The starting design was an 81-residue minibinder modelled against a LysR family transcriptional regulator from Actinomycetes, with its sheet lying across a target helix and pairing with a target strand. All structures and binding outcomes described here were computed, and none was measured.

Target sequence: MELQQLRYAVAIAEEQSFTRAAERCFVVQSALSRQIKSLEGELGVRLFARTSRKVEATPAGEAFVEQARLCLRAAERAKVAAAAAHGEIRGSLTIGVDC

Starting design: GPEEEVRRKKEEIERRLKELGMKSAVLIDQYRAKGRIKYDVDVFYFMGKDKEDYREDVRKIIRVVREVVPKARLWIHILFQ

A model of the two together, with the target as the first chain:
């Protein structure tokens, strides 16, 4: 499972369109679709359903996307922590508020 | 646009925390879920080594974030120097 697959899943959930998600992610739609199928195969569940012109997350897709956002945000936190730790940080504590 | 709104909120939080004597970095993520716009906020607080009790500072951070982004999910990362 790759971070880029998480970005694709989040983009599809927010855009409700594989085409618009692919545009947002600067990839061709077929490449994004193939990566989602690979991710679904790894997970053993469908994350998205196409029933008309609209794409919707399945219940598994909704749960996955929620955790995917947290994972991507943790990756961004790692970048900030690395830049900040250049100033000799001795420790840290994380407090979640109203989550 | 949305990117500019997020930038203004980030800068506002950082400015207000600086006015309270707190060095910080702020990340804001704006996204749509279930037809609603939602915010996730990370505040990195670089706590000076002469401080030991972070609880009052945490309360101040919560107040500032809630005033700028009322319904954000918030994580406070206290970095001990």
């Amino acid at each position: 499972m790759e971070l880029q697959q998480l970005r694709y899943a989040v983009a599809i959930a927010e855009e409700q369109s594989f085409t618009r998600a692919a545009e947002r992610c600067f990839v061709v739609q077929s490449a994004l679709s193939r990566q989602i199928k690979s991710l679904e195969g790894e997970l053993g569940v469908r994350l998205f359903a196409r029933t008309s012109r609209k794409v919707e997350a399945t219940p598994a897709g909704e749960a996955f996307v929620e955790q995917a956002r947290l994972c991507l945000r943790a990756a961004e936190r790692a970048k900030v922590a690395a830049a900040a730790a250049h100033g000799e940080i001795r420790g840290s504590l994380t407090i979640g508020v109203d989550c | 646009g949305p990117e500019e709104e997020v930038r203004r909120k980030k800068e506002e939080i950082e400015r207000r925390l600086k006015e309270l004597g707190m060095k910080s970095a702020v990340l804001i993520d704006q996204y749509r879920a279930k037809g609603r716009i939602k915010y996730d906020v990370d505040v990195f607080y670089f706590m000076g080594k002469d401080k030991e009790d972070y609880r009052e500072d945490v309360r101040k951070i919560i107040r500032v974030v809630r005033e700028v982004v009322p319904k954000a999910r918030l994580w406070i990362h206290i970095l001990f120097q």

The binder's third strand formed backbone hydrogen bonds along the target from R90 to V97, while its second helix covered target L93, I95 and V97. On the binder's second strand, D40 and D42 faced the arginines of the target helix, R73 and R77, and F44 and F46 reached toward target V80 and A84.

## Candidate 1

D40Y+F46M+I76E gave a poorer predicted binder than the starting design and was discarded. No reliable complex was obtained. D40Y removed a charge paired with target R73, and I76E introduced one near hydrophobic target I95. Either might have been costly, as might the change at F46, which had touched target A84.

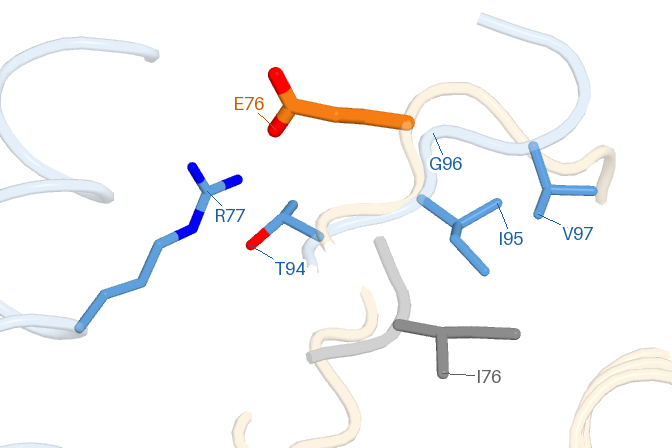
I76E laid onto the starting pose near target T94, I95 and V97, with the old side chain gray, the new one orange and target residues blue. Each close-up shows one of several predicted models, with close polar atoms joined by dashes; only those that persist from model to model count as bonds in the text.

## Candidate 2

F44L produced a far better predicted binder, which became the best design so far. The phenylalanine had rested against target R77 and V80, whereas leucine met R77 and A81. Binder L27 also gained contact with target R77, and binder Q81 with target I89. The smaller, branched side chain probably fitted against the helix more easily than a rigid ring.

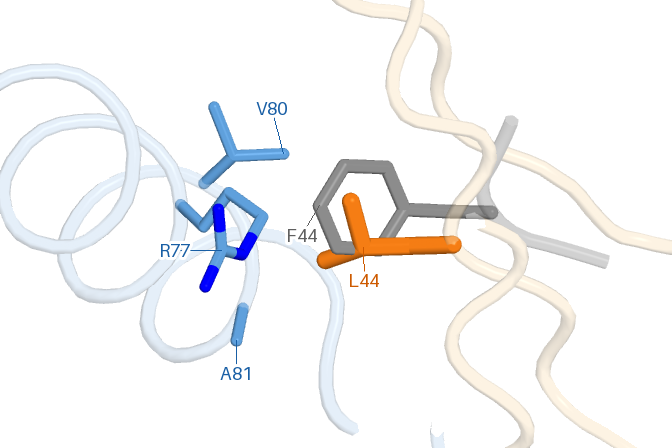
F44L beside target R77, V80 and A81.

## Candidate 3

Adding L27M+D42P+W75F made a poorer predicted binder, and the mutations were dropped. Proline lost the salt bridges to target R73 and R77, M27 lost contact with target E76, and F75 kept target L70 but not R73. Proline also suits strands poorly, although its effect was not isolated.

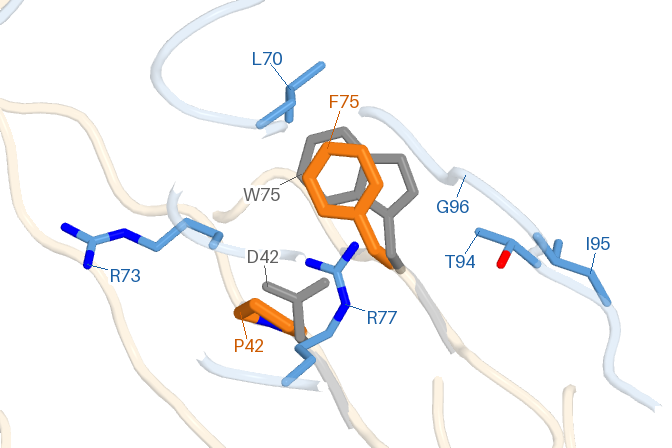
W75F and D42P near target L70, R73 and R77.

## Candidate 4

D40Q+L44H+I78L was a far poorer predicted binder and was set aside. Its placement was uncertain. The mutations neutralized a partner of target R73, put a polar ring where leucine had met target A81, and reshaped the side chain on target L93, and any of these could have contributed.

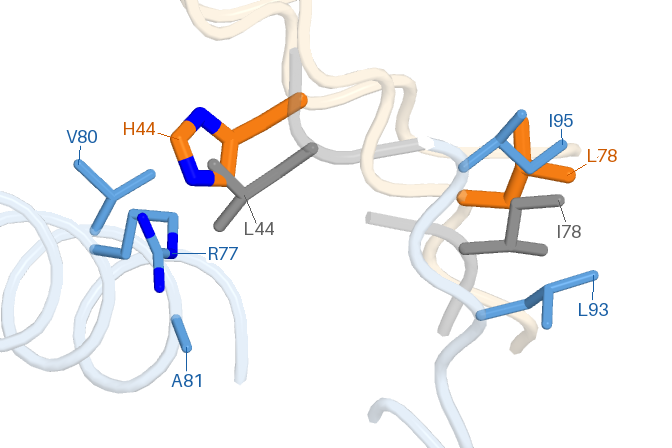
I78L and L44H with target R77, A81 and L93.

## Candidate 5

L27Q+D42E+K49D yielded a better predicted binder and, together with F44L, became the best design so far. On the first strand, Q27 replaced leucine's packing with hydrogen bonds to target R77 and the backbone of target R73. The longer E42 kept both salt bridges and additionally lay against target R73. Loop residue 49 only grazed target R90 before and after, so the other two mutations seemed the likelier contributors.

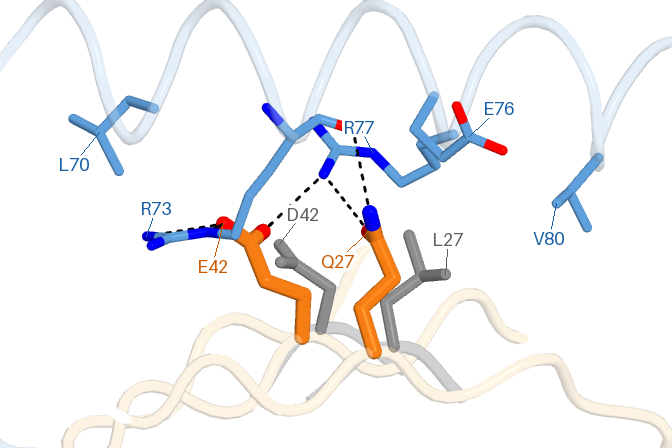
L27Q and D42E facing target R73, E76 and R77.

## Candidate 6

D40V alone made a far poorer predicted binder and was rejected. Valine still touched target R73 but could not form the salt bridge. Binder Q27 also lost its hydrogen bonds, and binder R73 its pairing with target E66, while new contacts appeared around target G96 to C99. The aspartate therefore appeared to anchor a wider polar network.

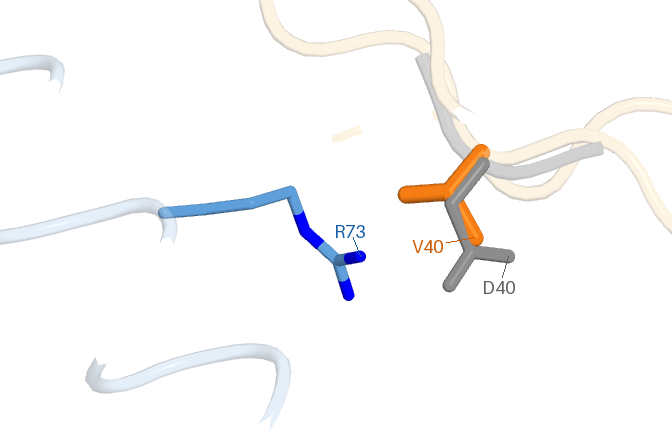
D40V next to target R73.

## Candidate 7

With K23R+E42D+R63K, the design was a poorer predicted binder and was not kept. D42 retained both salt bridges but no longer lay against target R73, and loop residue R23 traded a hydrogen bond to target H86 for packing. Binder position 63 made no lasting contact in either form. The result was consistent with a preference for glutamate's reach at 42, without proving it.

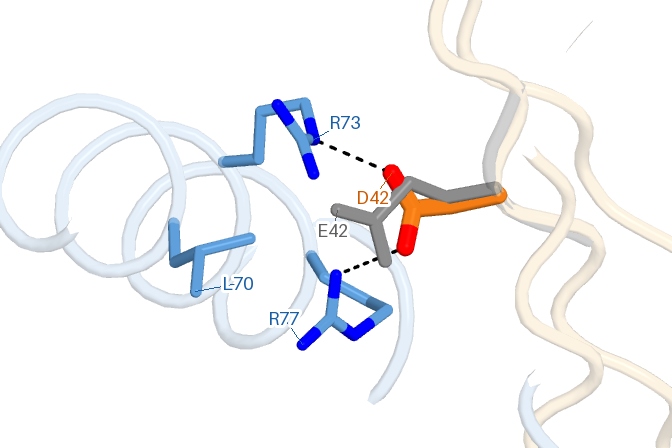
E42D with target L70, R73 and R77.

## Candidate 8

F80Q resulted in a poorer predicted binder, so phenylalanine stayed. At the end of the third strand, glutamine preserved the backbone hydrogen bonds to target R90 and G91 but lost the ring's packing across G91, S92 and L93. This suggested that nonpolar coverage added to what strand pairing supplied.

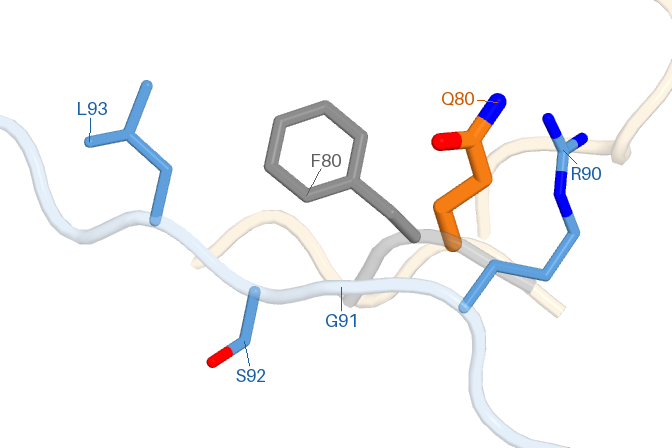
F80Q along target R90, G91, S92 and L93.

## Candidate 9

Q27R+D29S+R32A proved a far poorer predicted binder and was abandoned. No dependable arrangement emerged. Binder R32 had been peripheral, but D29S removed a salt-bridge partner of target R73, and Q27R brought positive charge toward target R73 and R77. A worse charge match was thus a plausible cause.

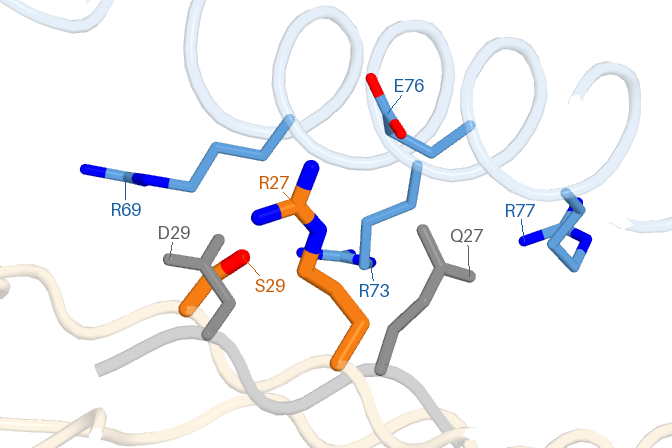
Q27R and D29S near target R69, R73 and R77.

## Candidate 10

The reversion L44F gave a far poorer predicted binder, and leucine was retained. Leucine had fitted against target R77 and A81, whereas the phenylalanine variant could not be placed reliably. This agreed with candidate 2 and strengthened the inference that a ring suited this site badly.

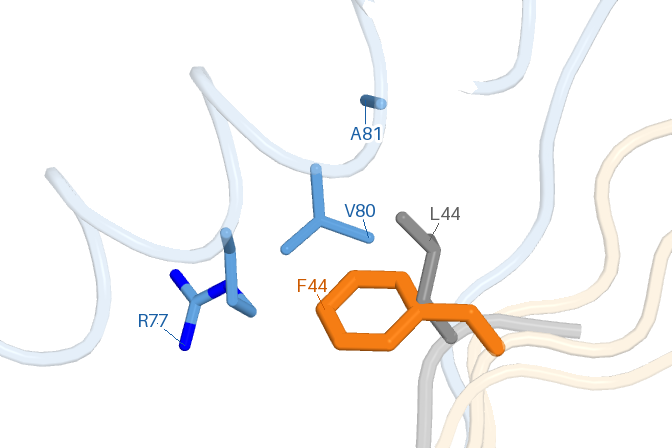
L44F beside target R77, V80 and A81.

## Candidate 11

R32N+E42Q+L74V was discarded as a far poorer predicted binder. Q42 hydrogen-bonded to target R77 but formed neither salt bridge, and binder Q27 lost its own bond to R77. V74 kept its backbone pairing with target V97 without the packing, while binder position 32 remained marginal. Lost charge and lost packing may both have mattered.

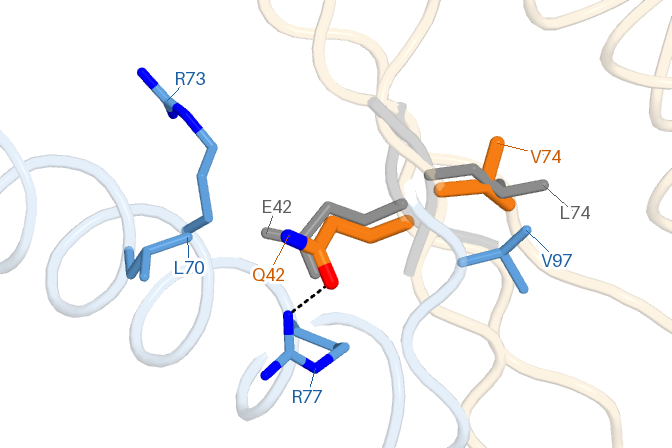
E42Q and L74V with target R73, R77 and V97.

## Candidate 12

K23M+D40E+R73L led to a far poorer predicted binder and was not carried forward. Its new contacts could not be established. Previously, binder K23 had hydrogen-bonded to target A84 and H86, and binder R73 had paired with target E66, roles that nonpolar side chains cannot fill. D40E preserved the charge, but the effect of its extra length remained unknown.

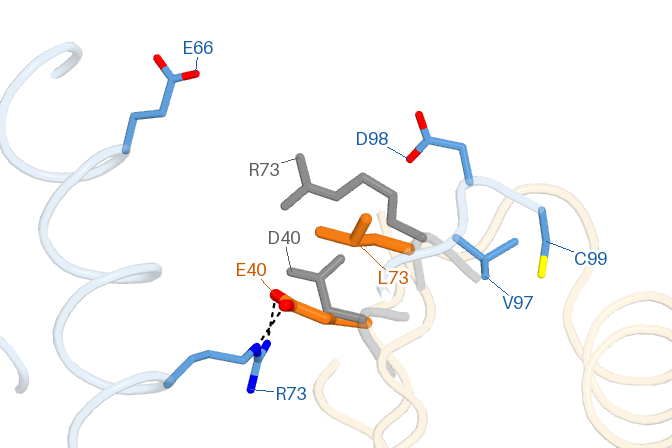
Binder R73L and D40E near target E66, R73 and C99.

## Candidate 13

Y54D+L79A+F80I made a far poorer predicted binder and was dropped. The modelled complex was unreliable. Binder Y54 had covered target L93 and I95, F80 had also met L93, and L79 had made only glancing contacts. Stripping nonpolar bulk from around the target strand offered a likely explanation.

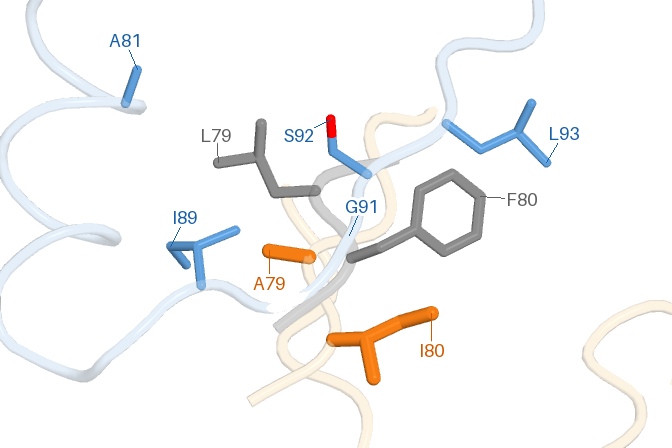
F80I and L79A near target I89, G91, S92 and L93.

## Candidate 14

The combination E42P+F46M+I62V was rejected as a far poorer predicted binder. It had no well-defined position on the target. Proline removed the acid between target R73 and R77, methionine replaced the ring over target A81, A84 and A85, and valine shortened the side chain on target V97. Their effects could not be separated.

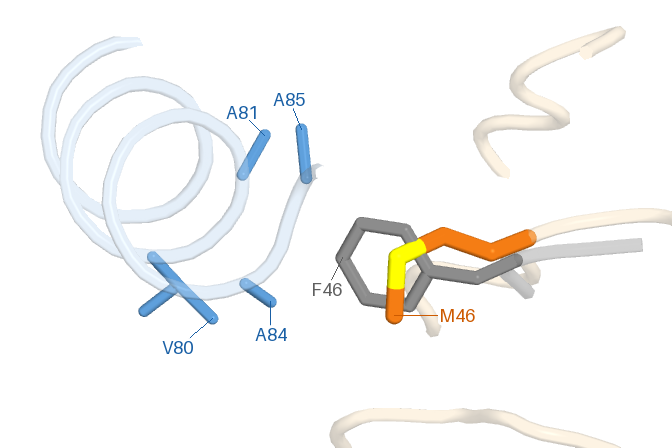
F46M beside target A81, A84 and A85.

## Candidate 15

Y31R+E42W+Q81L produced a far poorer predicted binder and was set aside. W42 leaned on target R77 without salt bridges, R31 lost tyrosine's contacts with target E14 and R69, and L81 lost the hydrogen bond to the backbone of target H86. The losses thus spanned the centre and both ends of the interface.

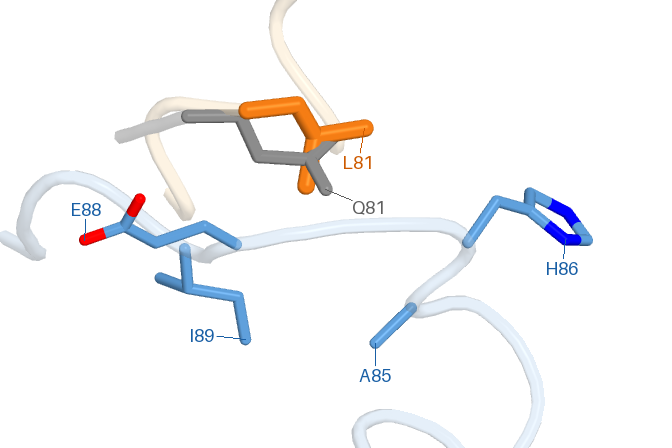
Q81L near target H86, E88 and I89.

## Candidate 16

E42R gave a far poorer predicted binder, leaving the best design so far unchanged. Glutamate had bridged target R73 and R77, and with arginine no trustworthy complex was found. Repulsion between like charges was the simplest interpretation.

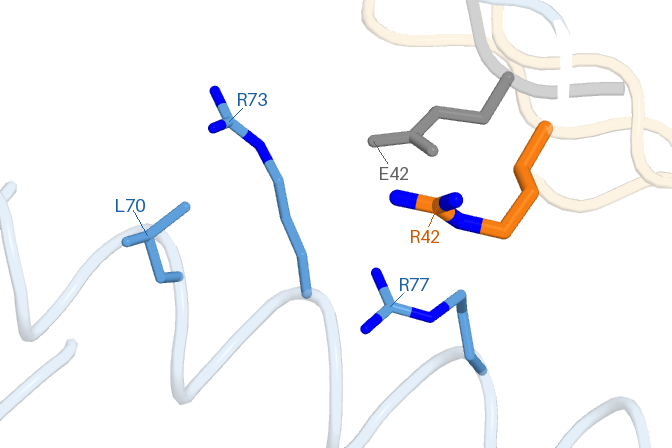
E42R with target L70, R73 and R77.

## The resulting design and the target's preferences

The best design overall was candidate 5, carrying L27Q+D42E+F44L+K49D. It was a far better predicted binder than the starting design, with a confidently modelled interface.

Final design: GPEEEVRRKKEEIERRLKELGMKSAVQIDQYRAKGRIKYDVEVLYFMGDDKEDYREDVRKIIRVVREVVPKARLWIHILFQ

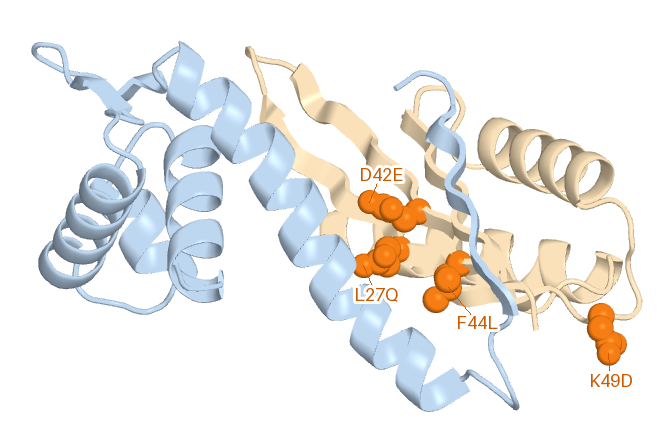
The whole final complex, with the target pale blue, the binder pale orange and the side chains that differ from the start as orange spheres.

Against the target helix, the predictions favored an acidic, polar binder surface around target R73 and R77, built from D40 and E42 with Q27 and D29 alongside. Single mutations supported the importance of positions 40 and 42, while the evidence for 27 and 29 came only from combinations. Beside this patch, leucine was strongly preferred to phenylalanine at binder position 44.

Along the target strand, the favored design paired its backbone through L74, I76, I78 and F80, with nonpolar cover from Y54, V58, I62 and the F80 ring. The predictions argued against neutralizing or reversing the binder's central acids, placing a ring at 44, or exchanging the ring at 80 for a polar side chain such as glutamine.